# Mutating a nanobody against a Streptomyces thioesterase domain

The surface covered by the nanobody was a patch of helices and loops on a Streptomyces polyketide synthase thioesterase domain-containing protein, where aromatic and aliphatic side chains mixed with charged ones. Every structure here, and every gain, loss or tie, was computed rather than measured.

Target sequence: MTAWIHQWTPHLPAGRAAARVLCLPYVGGGADSYRPWADAMPPGVDLLAVELPGHGRRLPEPPAAGLAEIIEALTPLAARPGPPLVLFGHSMGALLAYALCRALNACAAPPAALVLSAMSPAHLVDRTAQRALAENPGALLEHVRELGASPPEVLRAPALRELVLRTMRADLGLLASFPDAATDPLPARTAVLALSGHSDRLYPPHTVAAWEPFAERWEGMRVVPGGHFFPFQDDTVPRLVAALADRRIQSPARPTRP

Starting nanobody: EVQLVESGGGVVQPGRSLRLSCAASGFDQILYILHWVRQAPGKGLEWIGNILFDGTTKYNPSLKSLVTISRDDSTNTLYLQMNSLRAEDTAIYYCAREFLLLFFSRRRPFDFDSWGKGTLVTVSS

Co-folded model of the target and the binder:
Amino acid sequence: MTAWIHQWTPHLPAGRAAARVLCLPYVGGGADSYRPWADAMPPGVDLLAVELPGHGRRLPEPPAAGLAEIIEALTPLAARPGPPLVLFGHSMGALLAYALCRALNACAAPPAALVLSAMSPAHLVDRTAQRALAENPGALLEHVRELGASPPEVLRAPALRELVLRTMRADLGLLASFPDAATDPLPARTAVLALSGHSDRLYPPHTVAAWEPFAERWEGMRVVPGGHFFPFQDDTVPRLVAALADRRIQSPARPTRP
Amino acid sequence: EVQLVESGGGVVQPGRSLRLSCAASGFDQILYILHWVRQAPGKGLEWIGNILFDGTTKYNPSLKSLVTISRDDSTNTLYLQMNSLRAEDTAIYYCAREFLLLFFSRRRPFDFDSWGKGTLVTVSS
Repeated sequence: MTAWIHQWTPHLPAGRAAARVLCLPYVGGGADSYRPWADAMPPGVDLLAVELPGHGRRLPEPPAAGLAEIIEALTPLAARPGPPLVLFGHSMGALLAYALCRALNACAAPPAALVLSAMSPAHLVDRTAQRALAENPGALLEHVRELGASPPEVLRAPALRELVLRTMRADLGLLASFPDAATDPLPARTAVLALSGHSDRLYPPHTVAAWEPFAERWEGMRVVPGGHFFPFQDDTVPRLVAALADRRIQSPARPTRP
Repeated sequence: EVQLVESGGGVVQPGRSLRLSCAASGFDQILYILHWVRQAPGKGLEWIGNILFDGTTKYNPSLKSLVTISRDDSTNTLYLQMNSLRAEDTAIYYCAREFLLLFFSRRRPFDFDSWGKGTLVTVSS
């Protein structure tokens, strides 16, 4: 695997997968957020997760300069010939997954499915609030603390705190910079499903449902128990994504040439 | 390659002290929490405590008065000091690493991405 993509199904040899799930991170998150999902993957499903520069295991690297760098790095990796691809993105990761899905469609490598979790289309994001938070160190630190996303000892250790805040700042800036969703919807070759947390106060269900006009093959929105981080609190979402990937294994094989 | 290699185990008399070592290599330690875990014969895993790269420690409350975890940054070595050893301290002792930057509060018990092979400590006369 490359530095950009981590495989969480460690005993599935390359080229043996019947389907792939590629997961994109939320603000400050990384590939390790998805590690527990591997237990829910059926045989033949390769679970892959993106590690952005400046994140997780790549924390020492500077964050990406912007969306273009990320999509340029990921597109050739995800476009490689292979089994059906399911893209999953949570929060900021949903906007990344949407952008990647568009790039893959543009190079004739459309994903079989796109799952958009806990995020609205970019035009509904409060860009000014995201930029203001990114530019205010005290408010940013309080935001990280309120999310409960990091162990408290990380926030007390100055060197670790500075690295976490650098990552968060970069991601909030990235979140504020996504272009509005394209007026032409994603083609029907990609099935689009949205997920929303019942108690999500950051992106309530009605804002997540706003994706419908951006997909020719809209398969609906599912409301799941929990708040903004519902995919990481129990096995509900990993089992849902596993079932989606498993259906792609069982689809009729595409015609092949002798 | 990630390696975690425990050493210092053996047979020790009750009431004595013992220091275990874990040589850690192949990864950037700022990114990880290092843990000590033990498993007594026929029992489940028991978490002992952890340490961050900056020396911050956390302990199992039931063991806090009996153990000290420390590290030597120059050698990338994790230590477990155990005092006043008792027969019930007989166990295989493991060091393990956990990725530090999990940005949500829920953690699965003992779901660490790398483990040492363990070192056996036997407390007997």

Numbering runs sequentially along each chain, without an antibody scheme. All mutations were in the binder, and each round was built on and compared with the reference, the best design so far.

## Round 1: L100S and F103R

L100 and F103, in CDR3, had no assignable contacts because the starting design could not be placed reliably on the target. Were the binder to take on L100S and F103R, the predicted result would be a loss of binding. Placement stayed uncertain, so no contacts explained the loss.

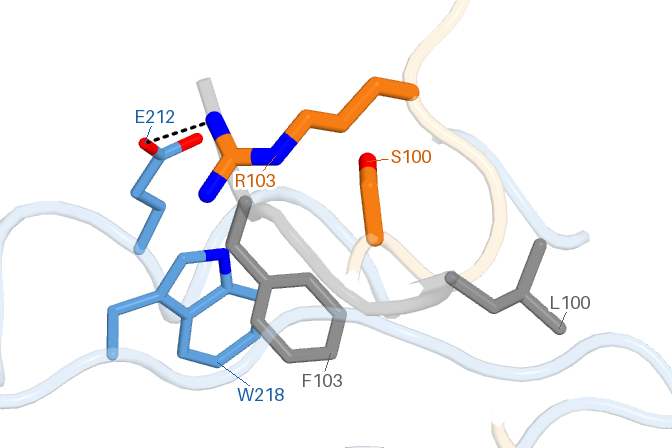
L100S and F103R near target E212 and W218, with the old binder laid onto the new pose, old side chains gray, new ones orange and target residues blue. Here and below, any dashes link polar atoms that lie close in one sampled model; the description keeps to bonds found in a majority of the models.

## Round 2: D54Y and L102W

D54 in CDR2 and L102 in CDR3 likewise had no known partners. Predicted binding strength for the D54Y/L102W variant seemed lower than for the reference. The added aromatics brought no dependable binding mode, and the starting design was retained.

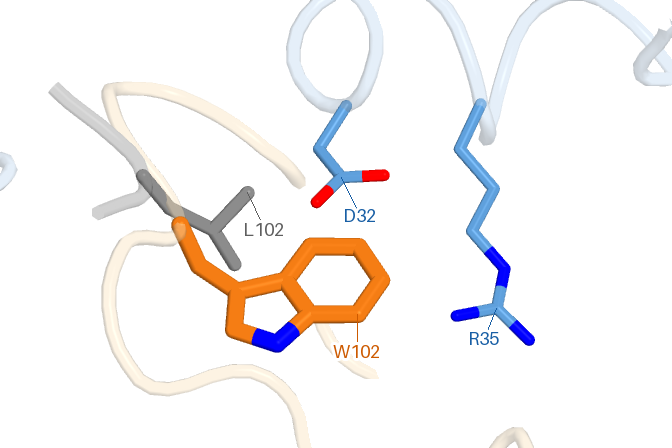
L102W with target D32 and R35.

## Round 3: L102I

L102, still without defined contacts, was exchanged for its isomer. Owing to L102I, the modelled complex strengthened, and this variant became the reference. The binder now had a credible position, with I102 against target D32. Isoleucine branches closer to the backbone than leucine, which may have steadied CDR3.

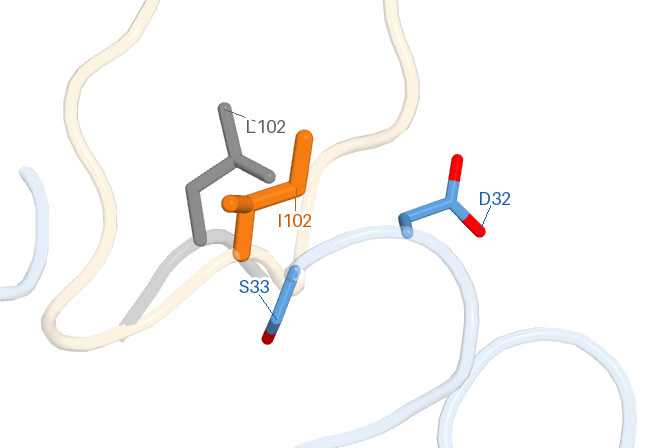
L102I with target D32 and S33.

## Round 4: F103M and F104V

In CDR3, F103 touched target S150 and V164 and made a backbone hydrogen bond to target Y26. F104 lay against target Y26, L147, A149 and F229, with a backbone hydrogen bond to target Q233. Per the model, F103M with F104V probably lowered affinity.

M103 met target Y26, G28, G29 and A149, while V104 met target Y26, F229 and F232. Both hydrogen bonds disappeared, suggesting that the loop sat less well without its rings.

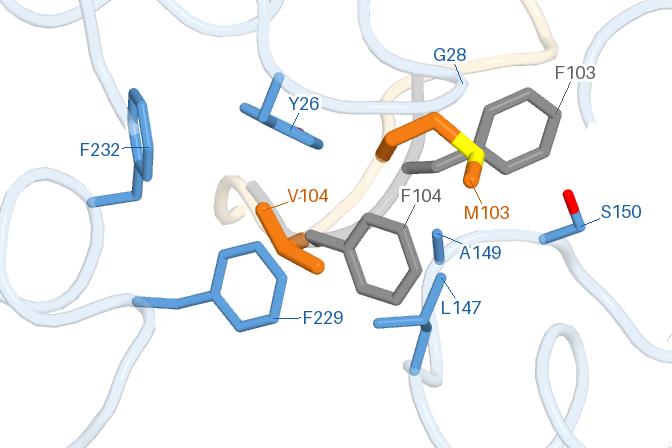
F103M and F104V with target Y26, A149, F229 and F232.

## Round 5: F99L, F104L and D111R

Along CDR3, F99 rested on target D32, G56 and R57, F104 occupied the hydrophobic patch around target Y26, and D111 formed a salt bridge with target R35. With F99L, F104L and D111R introduced, predicted affinity fell sharply. The binder could no longer be placed. Repulsion between R111 and target R35 was plausible, though not isolated.

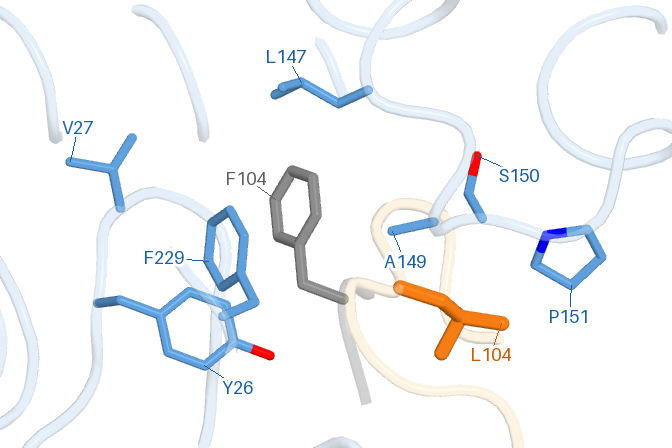
F104L laid onto the earlier design's pose, with target Y26, L147, A149 and F229.

## Round 6: F99Y and D113Y

Both CDR3 residues engaged target R57, F99 by packing and D113 through a salt bridge. Due to F99Y and D113Y, the computed interaction was severely undermined. No trustworthy arrangement emerged, and either the added hydroxyl or the missing charge pair could have been responsible.

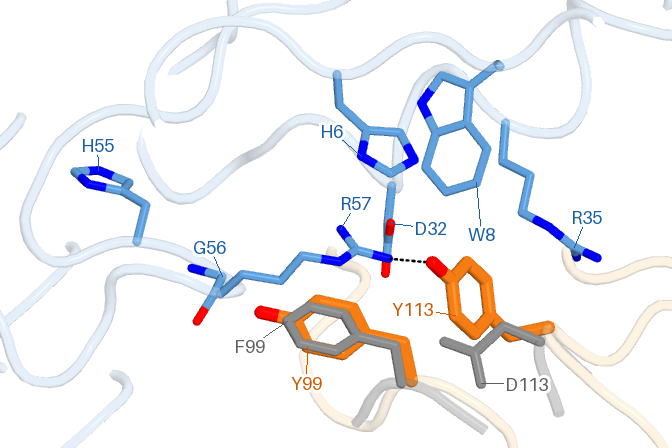
F99Y and D113Y with target D32, R35, G56 and R57.

## Round 7: R106S and D113Y

R106 in CDR3 formed a salt bridge with target D235 and a backbone hydrogen bond with target F232, while D113 paired with target R57. Were the binder to adopt R106S and D113Y, the expected result would be a large loss of binding. Its position became uncertain, perhaps because both salt bridges were removed.

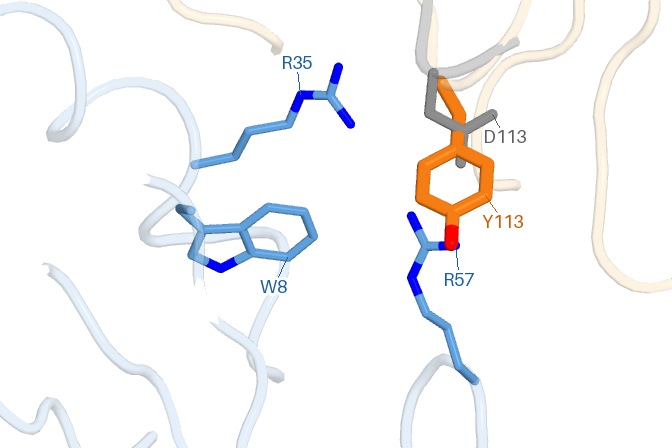
D113Y laid onto the earlier design's pose, with target W8, R35 and R57.

## Round 8: F53V, F104W and D113N

F53 in CDR2 leaned on target L160, F104 sat in the hydrophobic patch, and D113 faced target R57. Computed binding strength for the F53V/F104W/D113N variant seemed far below that of the reference. No contacts could be trusted. Every variant lacking D113 had fared badly, hinting that its charge mattered, although it was never mutated alone.

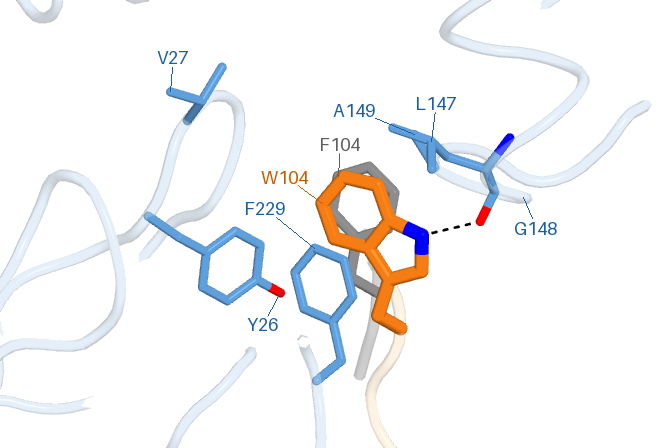
F104W with target Y26, L147, A149 and F229.

## Round 9: F104V

F104, which touched target Y26, L147, A149 and F229, was now mutated by itself. Owing to F104V, the predicted complex weakened. V104 kept target A149 and F229 but lost L147, and the backbone hydrogen bond to target Y26 passed from binder F103 to V104. Valine was probably too small to fill the patch.

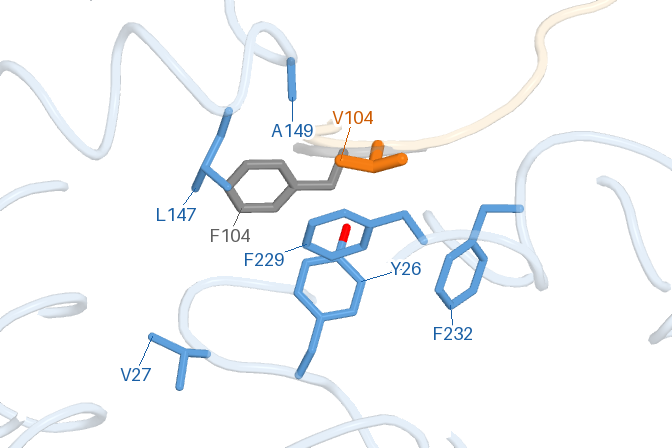
F104V with target Y26, L147, A149 and F229.

## Round 10: D54F, R97Q and F103S

D54 had no lasting contact, R97 in CDR3 lay near the similarly charged target R57, and F103 engaged target Y26, S150 and V164. Per the model, D54F, R97Q and F103S together probably reduced affinity.

F54 reached target A157 and L160, and Q97 removed the charge conflict, but S103 touched only target A149. Losses along CDR3, including the hydrogen bond from F104 to target Q233, apparently outweighed the gains.

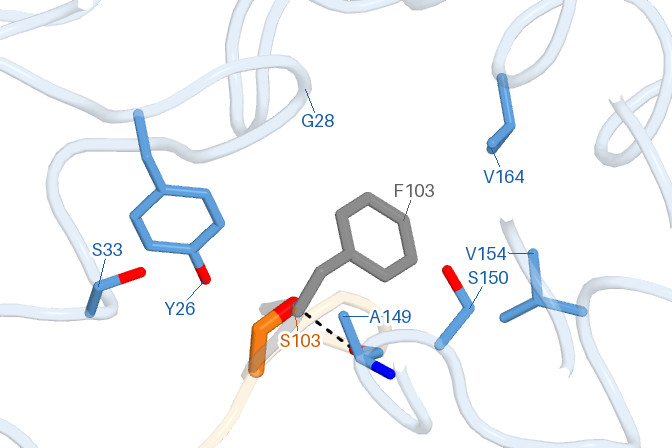
F103S with target Y26, A149, S150 and V164.

## Round 11: S105I and R106G

S105 in CDR3 hydrogen-bonded to the backbone of target S33 and touched target F232, while R106 held target F232 and D235. With S105I and R106G introduced, predicted affinity rose, and both joined L102I in the reference.

The binder shifted. I105 settled against target Y26, A149 and F229, with a backbone hydrogen bond to Y26, while F104 moved to target D32 and S33. I102 gained a backbone hydrogen bond to target S150. Isoleucine plausibly suited the hydrophobic patch and glycine may have let the loop turn, but their contributions were not separated.

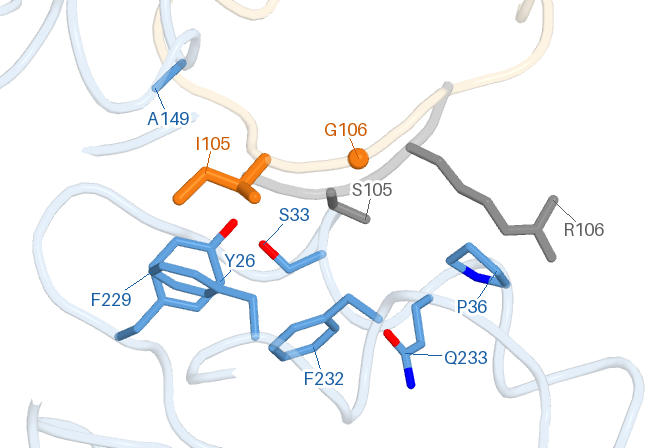
S105I and R106G with target Y26, S33, A149, F229 and F232.

## Round 12: F99A, L101E and F104N

F99 lay on target G56 and R57, and its CDR3 neighbour L101 on target D32. F104 touched target D32 and S33 and paired backbones with target A149. Due to F99A, L101E and F104N, the modelled interaction was badly undermined. No reliable placement survived, possibly because so much nonpolar surface was removed at once.

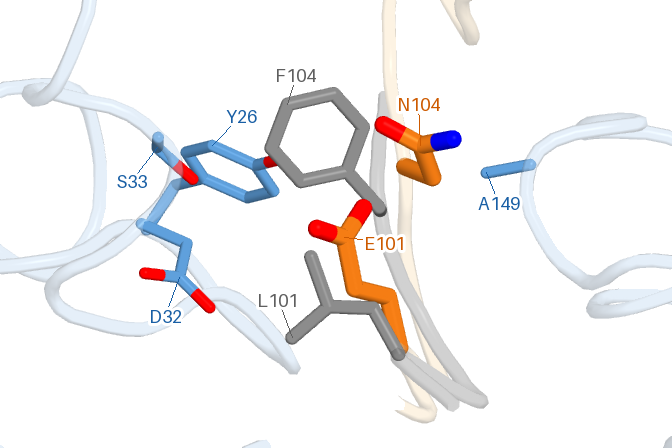
F104N and L101E with target Y26, D32, S33 and A149.

## Round 13: T56S, L100F and L101E

T56 in CDR2 only grazed target E153 and R156, L100 rested on target V154 and L160, and L101 on target D32. Were the binder to take on T56S, L100F and L101E, the predicted result would be improved binding. All three entered the reference.

S56 remained marginal, F100 merely brushed target V154, and E101 touched target G56 but sat near the negative charge of target D32. These contacts did not explain the gain. It may have been indirect, since D54 now met target E153 and F99 regained target D32.

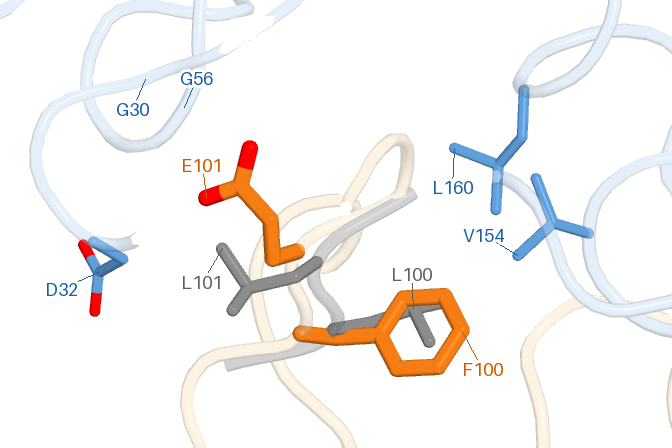
L101E and L100F with target D32, G56, V154 and L160.

## Round 14: I105S

I105 lay against target Y26, A149 and F229, with a backbone hydrogen bond to Y26. Predicted binding strength for the I105S variant appeared far lower than for the reference. S105 made no persistent contact, and F103 lost target Y26 and V144. This single mutation suggested that isoleucine anchored the rearranged loop in a way that small, polar serine could not.

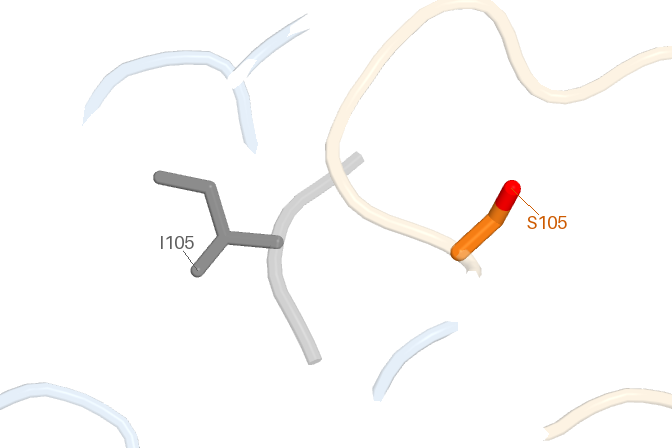
I105S, with the old binder laid onto the new pose and no target residue close enough to draw.

## Round 15: F99W, I105F and G106I

F99 contacted target D32, G56 and R57, I105 filled the hydrophobic patch, and G106 skimmed target F232. Owing to F99W, I105F and G106I, the computed complex weakened greatly. The binder lost its defined position. All three residues had grown, so crowding was a likely cause.

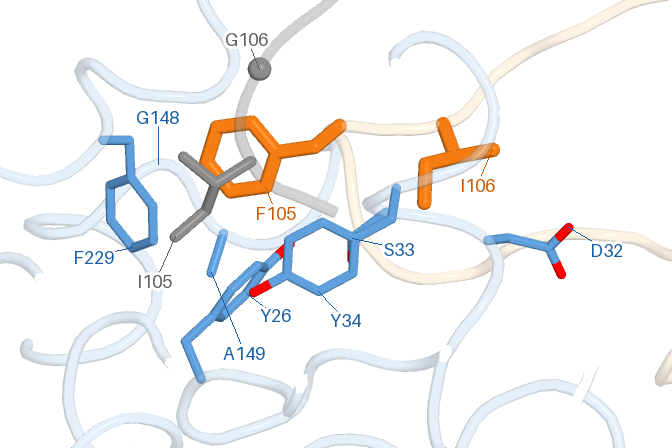
I105F and G106I with target Y26, S33, A149 and F229.

## Round 16: F103V

F103 nestled among target Y26, G28, V144, L147, A149 and M168. Per the model, F103V probably left affinity about the same, and the reference kept F103. V103 touched target G28 and V164, while I102 picked up target L163, which perhaps offset the lost ring.

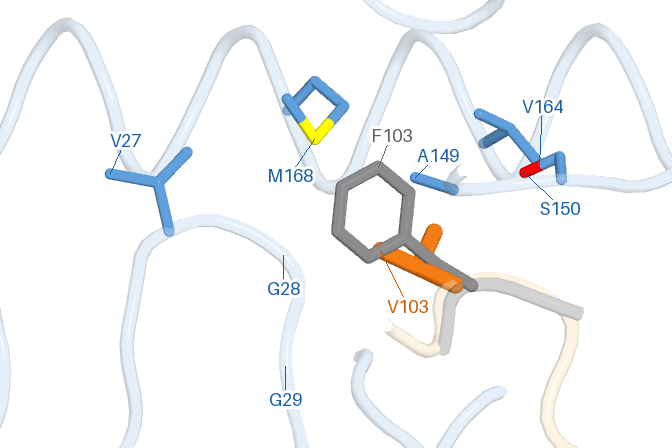
F103V with target G28, A149, V164 and M168.

## The final design

The best design came from round 13 and carried T56S, L100F, L101E, L102I, S105I and R106G. It was predicted to bind far better than the start, with moderate confidence in its interface.

Final sequence: EVQLVESGGGVVQPGRSLRLSCAASGFDQILYILHWVRQAPGKGLEWIGNILFDGSTKYNPSLKSLVTISRDDSTNTLYLQMNSLRAEDTAIYYCAREFFEIFFIGRRPFDFDSWGKGTLVTVSS

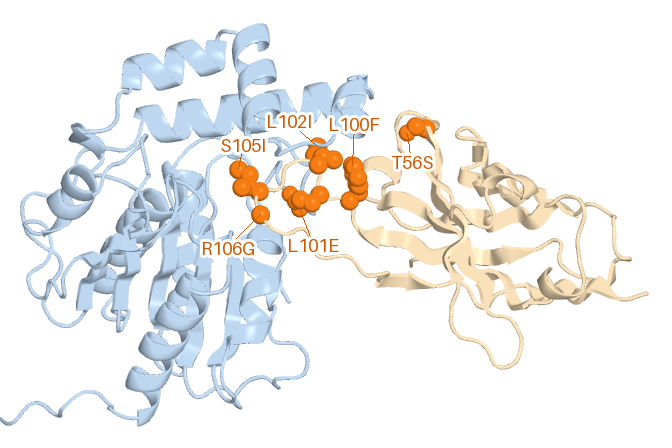
The final complex, with the target pale blue, the binder pale orange and side chains that differ from the start as orange spheres.

## What this target wants from a binder

The predictions favored a hydrophobic CDR3 stretch at positions 102 to 105, with backbone hydrogen bonds to target Y26, A149 and S150. The clearest support was for isoleucine at 105, against target Y26, A149 and F229, and at 102, which ended against target L59, V154 and V164. Position 103 accepted phenylalanine or valine. Every variant replacing F104 lost ground, although only valine was tried alone, before the binder shifted.

Around this core, the final model paired binder D111 with target R35, binder D54 with target R156, and binder K58 with target E153. Binder F53 covered target L160, and binder F99 lay on target D32, G56 and R57.

The predictions disfavored serine at 105 in the rearranged loop. On the weaker evidence of combined mutations, they also argued against polar residues at 103 or 104, replacing F99, removing the acids at 111 or 113, and enlarging several interface residues at once.